Side-chain swaps in an antibody Fv against a SAM domain-containing protein

The target is a SAM domain-containing protein from Heterotremata, or one domain of it: MKLLPSQSPADNKPETQPVTDTCQTPRPRGKLARPKPCYQWTTADVQKWFKRHFSDYFQLYAHLFTSNDITGKALVRISEGTLLRMGIKNPEHLEAIWREILKLRLKADIQEMKEIEMSAVI

The starting binder is an antibody Fv: VH: QVQLVESGGGVVQPGRSLRLSCAASGFTLSGGPSHWVRQAPGKGLEWVALISGGGANTYYSDSVKGRFTISRDNSKNTLYLQLKSLRPDDTAVYYCVGFSLSGEGLDEEHWGQGTLVTVSS VL: DIQMTQSPSSLSASIGDRVTITCRASRHRVSVFNWYQHKPGRAPKLLIYEASNLQAGVPSRFSGSGSGTDFTFTISSLQPEDFATYYCQQESTSGTAFGGGTKVDIK

Backbone model:
């Protein structure tokens, strides 16, 4: 059952960490770990993603996400208009944040399609 | 339960000052911008001022710039509007407006019921 | 600068009528366009956000459309509780403004 057209619930919920520049995160090498899809990210995972991509203005906007308890599931649904309404008024910052959210949304859609294909294998 | 409650309105003489307060419950004001919107008798809605979620940026309509100051105390979850050099045309119901996101990422906008400011001699 | 023209300023309609209200606004790189209902003695109520999205709990007879500079708000079949004043609003990186309002009265 999907809450959004691009998302589906997984039958199992593995504990994973996010991957740099993707919806999924890599774990440090030492043990094999699966990256966590962005729609499974906690509020802490969202903060790490935000700091990694926007370190220059992390302090300026990061609290907007924690104050609203934004998880990865919510993050991938946030529209450009919502970012504006949240108070991100600098056009360059707004565009940069929106572009990274679009990348996450695309990767979440691709990951969801791969999971559907794998669940259909005999 | 989400609620915004304005207070501090009343009757004041022209040239005087007044401070409006807006106490929020059920959500955190600093999670997004906060606004003041007013409606003068027989007139439409007029946006007055905005403060960013972090408090670093404030914006004012031309009609109040230099006379009004928006501020927020996040520890009290309370928005303020300091009205100085009041004029009769500042007479209005003043609404406080807050913003939050649902757990589903949907915009949620919250309005108080308003507080009346009357500026007359 | 945000410049907004809302039309008409008032209208009279009967229960069951289709009501259409328009706003013309300034073009901005990034902006959102909202529609509000306001009844005397109550706070304004958001009906439509981001031009066409229906706010939760708002009846489906309300709708919005448009992009860029031209926006339309429609009540498909006017009900007794819909007599109110309606406002468009634009929020942009350069500011926020409301339209002048449209008072919808019973005919």
């Amino acid at each position: 059952m999907k809450l959004l057209p691009s998302q589906s619930p997984a039958d199992n919920k593995p504990e994973t960490q996010p991957v740099t520049d993707t919806c999924q995160t890599p774990r440090p090498r030492g043990k094999l770990a699966r990256p966590k899809p962005c729609y499974q990210w906690t509020t802490a995972d969202v903060q790490k993603w935000f700091k990694r991509h926007f370190s220059d203005y992390f302090q300026l906007y990061a609290h907007l996400f924690t104050s609203n308890d934004i998880t990865g599931k919510a993050l991938v649904r946030i529209s450009e208009g919502t970012l504006l309404r949240m108070g991100i008024k600098n056009p360059e910052h707004l565009e940069a944040i929106w572009r990274e959210i679009l990348k996450l949304r695309l990767k979440a859609d691709i990951q969801e399609m791969k999971e559907i294909e794998m669940s259909a294998v005999i | 339960q989400v609620q915004l409650v304005e207070s501090g309105g009343g009757v004041v003489q022209p040239g005087r000052s007044l401070r409006l307060s807006c106490a929020a419950s059920g959500f955190t004001l600093s999670g997004g911008p906060s606004h003041w919107v007013r409606q003068a008798p027989g007139k439409g809605l007029e946006w007055v001022a905005l403060i960013s979620g972090g408090g670093a940026n404030t914006y004012y309509s031309d009609s109040v710039k230099g006379r009004f100051t928006i501020s927020r105390d996040n520890s009290k979850n309370t928005l303020y509007l300091q009205l100085k050099s009041l004029r009769p045309d500042d007479t209005a119901v003043y609404y406080c407006v807050g913003f939050s996101l649902s757990g589903e990422g949907l915009d949620e906008e919250h309005w108080g019921q308003g507080t009346l400011v009357t500026v007359s001699s | 600068d945000i410049q907004m023209t809302q039309s008409p300023s008032s209208l009279s309609a009967s229960i069951g009528d289709r009501v259409t209200i328009t706003c013309r606004a300034s073009r901005h790189r990034v902006s959102v366009f909202n529609w509000y209902q306001h009844k005397p003695g109550r706070a304004p109520k958001l009906l439509i956000y981001e031009a066409s999205n229906l706010q939760a709990g708002v009846p489906s007879r309300f709708s919005g459309s448009g992009s860029g500079t031209d926006f339309t708000f429609t009540i498909s079949s006017l009900q007794p509780e819909d007599f109110a004043t309606y406002y468009c609003q634009q929020e942009s990186t350069s500011g926020t403004a409301f339209g002048g309002g449209t008072k919808v009265d019973i005919k």

Residues are numbered sequentially along each chain, not by an antibody scheme. The site centres on a target helix carrying G81, T82, R85 and M86, flanked by target H63, N68 and I70, which meet the heavy chain, and P91 and L94, which meet the light chain. Both chains reach target R85 and K89. Nothing here is measured in a laboratory: all structures and outcomes are computed. Each step makes a swap in the template, meaning the best design so far.

Per the model, heavy-chain G32V probably lowers affinity for the target. The glycine, in CDR-H1, only grazes target L64 and M86. Those hydrophobic neighbours might seem to suit valine, but the variant cannot be placed with confidence. The loop may need glycine's small size or backbone freedom. The starting design remains the template.

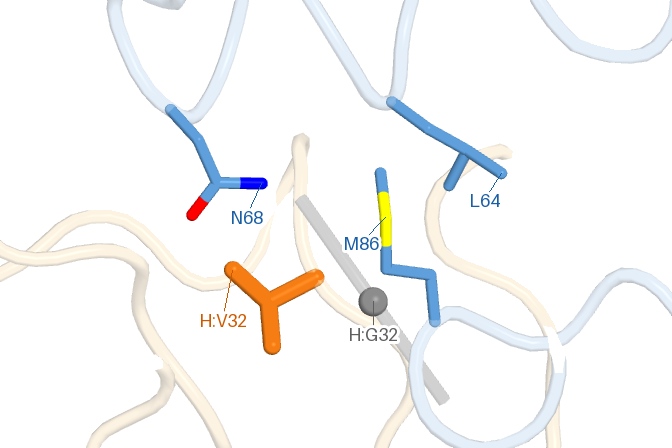
Heavy-chain G32V laid onto the template's pose, with the old side chain gray, the new one orange, and target L64, N68 and M86 blue. The close-ups each come from a single predicted structure, whose polar contacts are dashed; the text counts only contacts that most of the models share.

The sequence containing light-chain V32D is predicted to bind more loosely. This CDR-L1 valine rests against target G81 and R85. Aspartate could in principle pair with the arginine, but no reliable pose emerges. A likely cost is stripping water from a carboxylate where a nonpolar group fits against the helix. Valine stays.

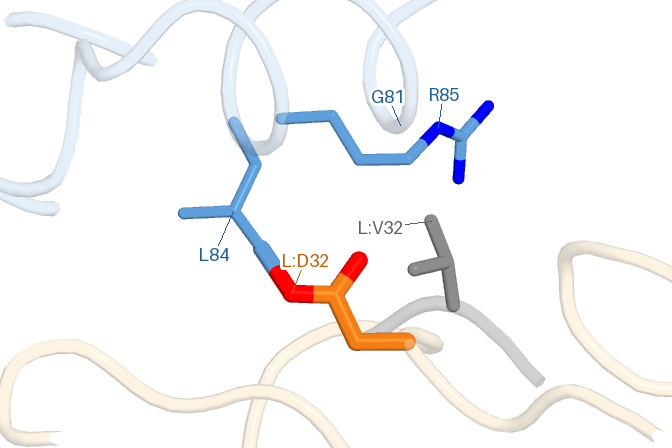
Light-chain V32D beside target G81, L84 and R85.

The computed binding outcome for heavy-chain G32Y, set against the template, is a loss. Glycine's faint contact with target L64 and M86 gives way to an uncertain arrangement. Since both a branched side chain and an aromatic one do worse, this part of CDR-H1 seems to have little tolerance for bulk, and glycine is kept.

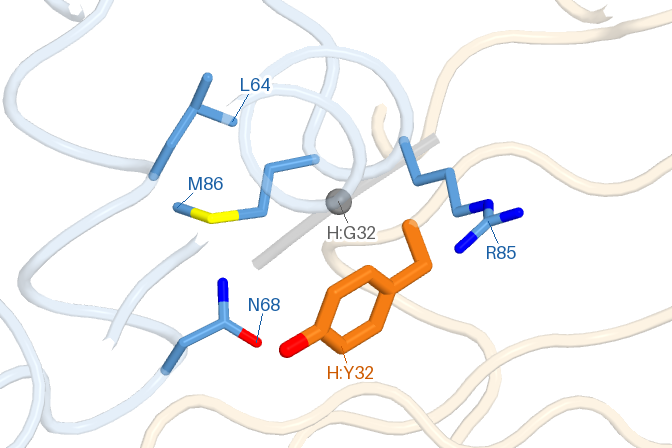
Heavy-chain G32Y with target L64, N68, R85 and M86.

The predicted effect of heavy-chain G53R is reduced engagement of the target. In the template, this CDR-H2 glycine hydrogen-bonds to target H63 through the backbone. The arginine variant has no dependable pose and is set aside. Its long side chain may crowd that close approach or alter the turn that permits it.

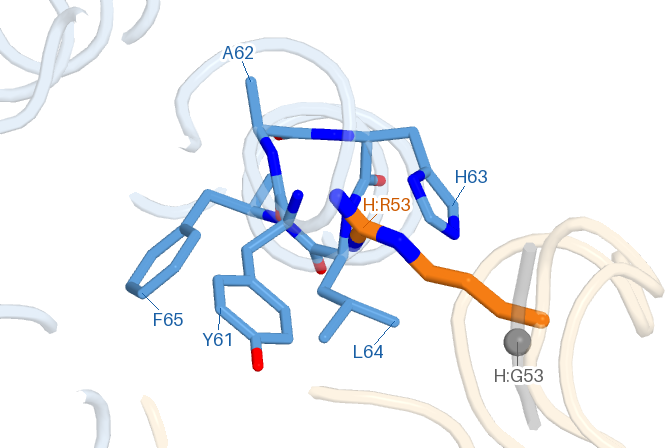
Heavy-chain G53R laid onto the template's pose, near target Y61 through F65.

According to the model, light-chain S92G probably weakens affinity. The CDR-L3 serine makes a backbone hydrogen bond to target K89. Glycine could make the same bond, so that contact alone does not explain the result, and the variant's placement is unclear. Added flexibility may unsettle the loop. Serine is retained.

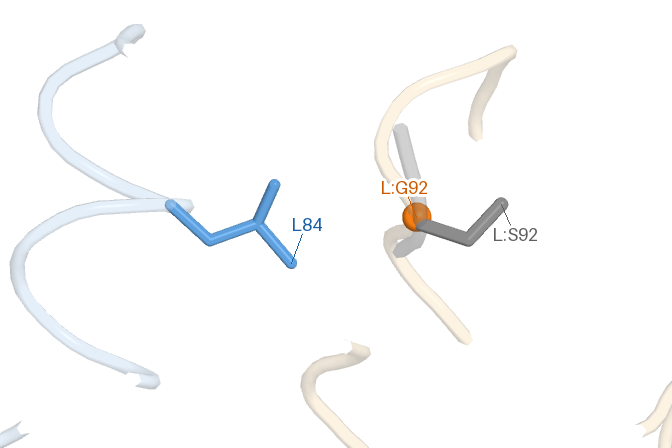
Light-chain S92G laid onto the template's pose, near target L84.

With light-chain E91R, the Fv is expected to bind less tightly. The CDR-L3 glutamate forms a salt bridge with target R85. Reversing its charge removes that pairing and presumably brings like charges together, although the model offers no trustworthy structure to confirm it. The template is unchanged.

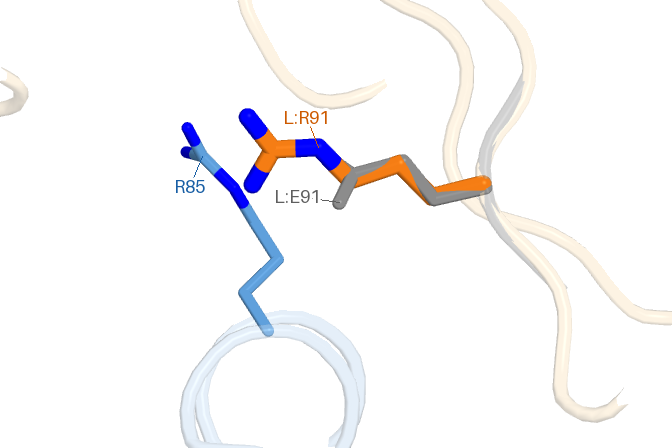
Light-chain E91R laid onto the template's pose, beside target R85.

For heavy-chain L101W, the modelled binding outcome is a loss relative to the template. This CDR-H3 leucine nestles among target N68, I70, T82 and M86, with a backbone hydrogen bond to N68. Tryptophan is also hydrophobic, but its rigid rings are probably too large for the space. The variant finds no convincing placement, and leucine stays.

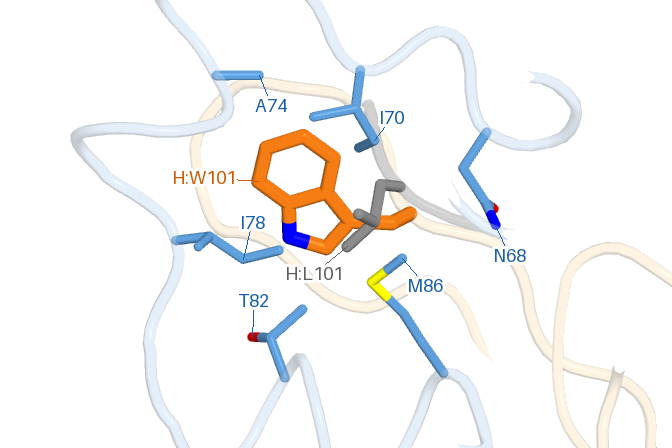
Heavy-chain L101W among target N68, I70, A74, I78, T82 and M86.

The computed effect of light-chain V32L is weaker engagement than the template's. Leucine preserves the nonpolar character that valine presents to target G81 and R85, yet the pose becomes uncertain. With aspartate also disfavoured, the position appears to select for shape, perhaps for valine's short side chain branching close to the backbone. Valine is kept.

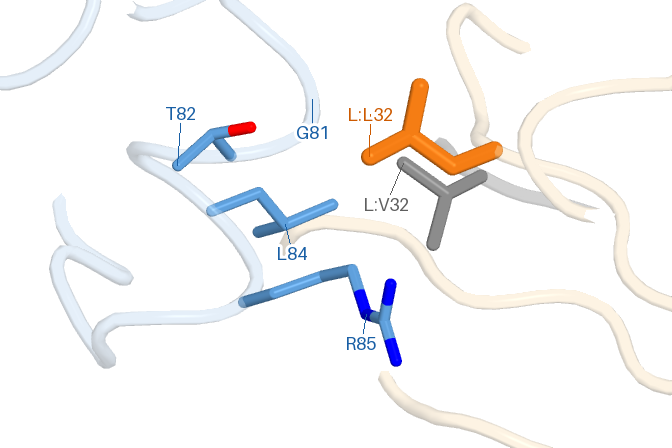
Light-chain V32L laid onto the template's pose, with target G81, T82, L84 and R85.

Per the model, heavy-chain D107N probably boosts affinity. The CDR-H3 aspartate lies against target T82, hydrogen-bonds to it and forms a salt bridge with target R85. Asparagine, similar in size but neutral, hydrogen-bonds to both. In the starting design, heavy-chain E109 and light-chain E91 also pair with that arginine, so another charge may cost more in lost hydration than it returns. The variant becomes the template.

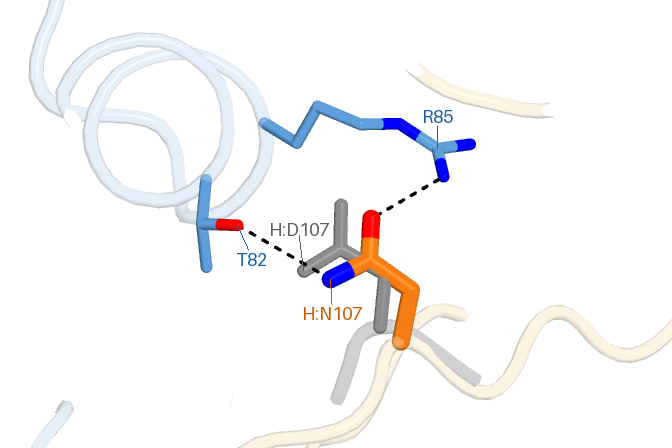
Heavy-chain D107N beside target T82 and R85.

The sequence containing light-chain T93R is predicted to bind far more loosely than the new template. The CDR-L3 threonine sits against target K89 and P91. Arginine would put a longer, positively charged side chain next to the lysine, so crowding and repulsion are both plausible, but the pose is too doubtful to separate them. The swap is dropped.

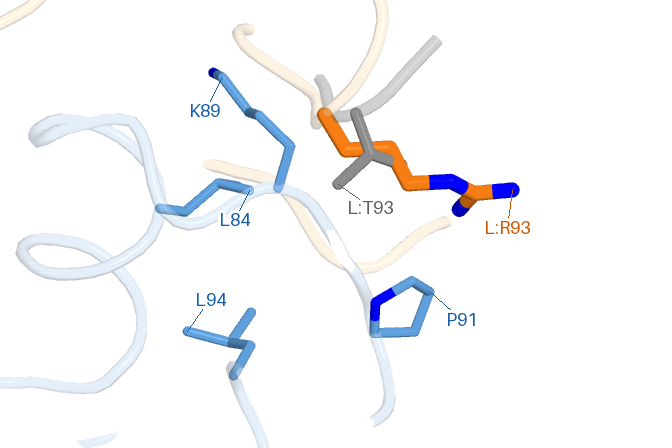
Light-chain T93R with target L84, K89, P91 and L94.

The predicted binding outcome for heavy-chain N107E, compared with the template, is a large loss. Asparagine hydrogen-bonds to target T82 and R85, whereas the glutamate variant cannot be reliably positioned. Glutamate restores the negative charge on a longer side chain. Both acids now trail the amide, suggesting that this position prefers a neutral residue despite the nearby arginine. Asparagine stays.

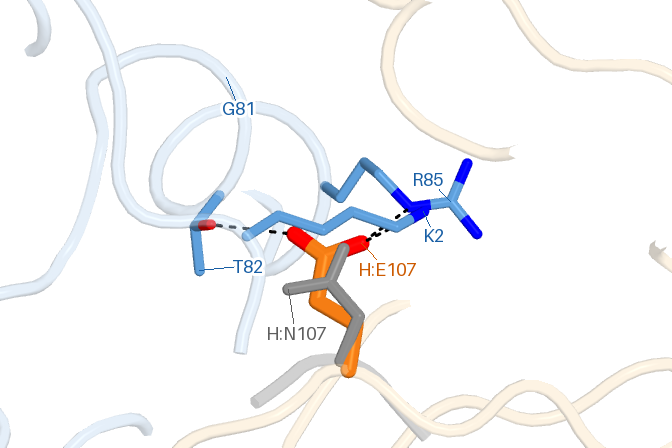
Heavy-chain N107E with target G81, T82 and R85.

The modelled effect of heavy-chain S30H leaves target engagement comparable to the template's. The CDR-H1 serine brushes target H63, L64 and S67, while histidine makes a backbone hydrogen bond to H63. The added bond brings no clear benefit, perhaps because it merely replaces one to water at the edge of the site. The template keeps serine.

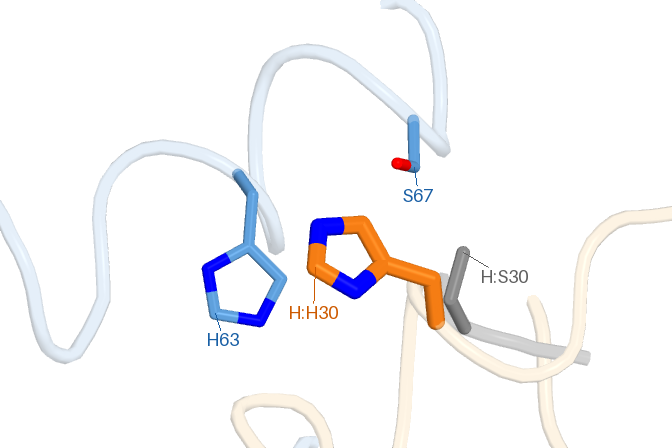
Heavy-chain S30H beside target H63 and S67.

By the model's estimate, heavy-chain N107P probably raises affinity. Asparagine's hydrogen bonds to target T82 and R85 disappear, and the proline ring lies against R85 instead. Heavy-chain L101 also loses its contact with target T82, so the contacts alone do not explain the gain. Proline keeps the position neutral and restricts the backbone, which may hold CDR-H3 in a shape suited to the helix. The swap is carried forward.

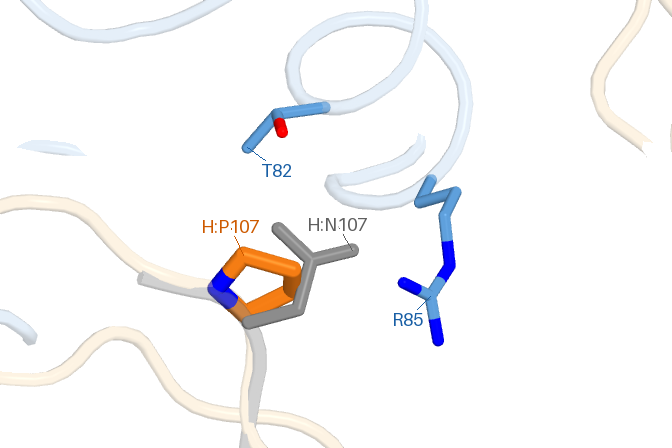
Heavy-chain N107P with target T82 and R85, the earlier binder laid onto the new pose.

With heavy-chain S100T, the Fv is predicted to bind more tightly. The CDR-H3 serine only skims target N68, and threonine lightly touches both N68 and M86. The larger changes lie elsewhere. Heavy-chain P107 gains contact with target T82 and M86, and heavy-chain L50 with target K89. Meanwhile, target R85 loses its packing with heavy-chain P33 and F99 and its salt bridge with heavy-chain E109. The extra methyl group may act indirectly, by adjusting how the loop sits. This swap joins the template.

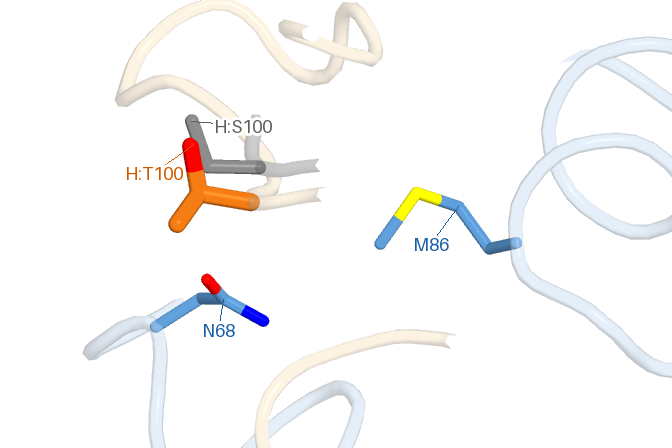
Heavy-chain S100T beside target N68 and M86.

The best design carries heavy-chain S100T and D107P, the latter reached through asparagine: VH: QVQLVESGGGVVQPGRSLRLSCAASGFTLSGGPSHWVRQAPGKGLEWVALISGGGANTYYSDSVKGRFTISRDNSKNTLYLQLKSLRPDDTAVYYCVGFTLSGEGLPEEHWGQGTLVTVSS VL: DIQMTQSPSSLSASIGDRVTITCRASRHRVSVFNWYQHKPGRAPKLLIYEASNLQAGVPSRFSGSGSGTDFTFTISSLQPEDFATYYCQQESTSGTAFGGGTKVDIK

It is predicted to bind far better than the starting design, and its modelled interface is moderately confident. The salt bridge to target R85 now comes from light-chain E50 in CDR-L2, while light-chain V32, E91 and the framework residue Y49 join heavy-chain P107 in packing around that arginine.

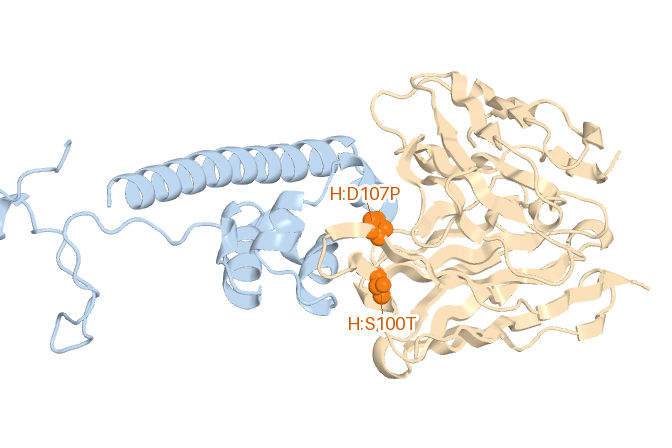
The final complex, with the target pale blue, the binder pale orange and the side chains that differ from the start as orange spheres.

Against this target, the predictions favour a close fit around R85 and M86, with negative charge placed selectively. Light-chain E50 and E91 supply the acidic groups, while heavy-chain 107 does better uncharged, with proline the best of the residues tried. Threonine is preferred to serine at heavy-chain 100, and leucine at heavy-chain 101 covers target N68, I70 and M86. Small residues suit the surrounding positions: glycine at heavy-chain 32 and 53, valine at light-chain 32, and serine and threonine at light-chain 92 and 93, facing target K89. The changes to avoid are added bulk at those glycines or at heavy-chain 101, leucine or aspartate at light-chain 32, glycine at light-chain 92, an acid at heavy-chain 107, and arginine opposite target R85 or K89.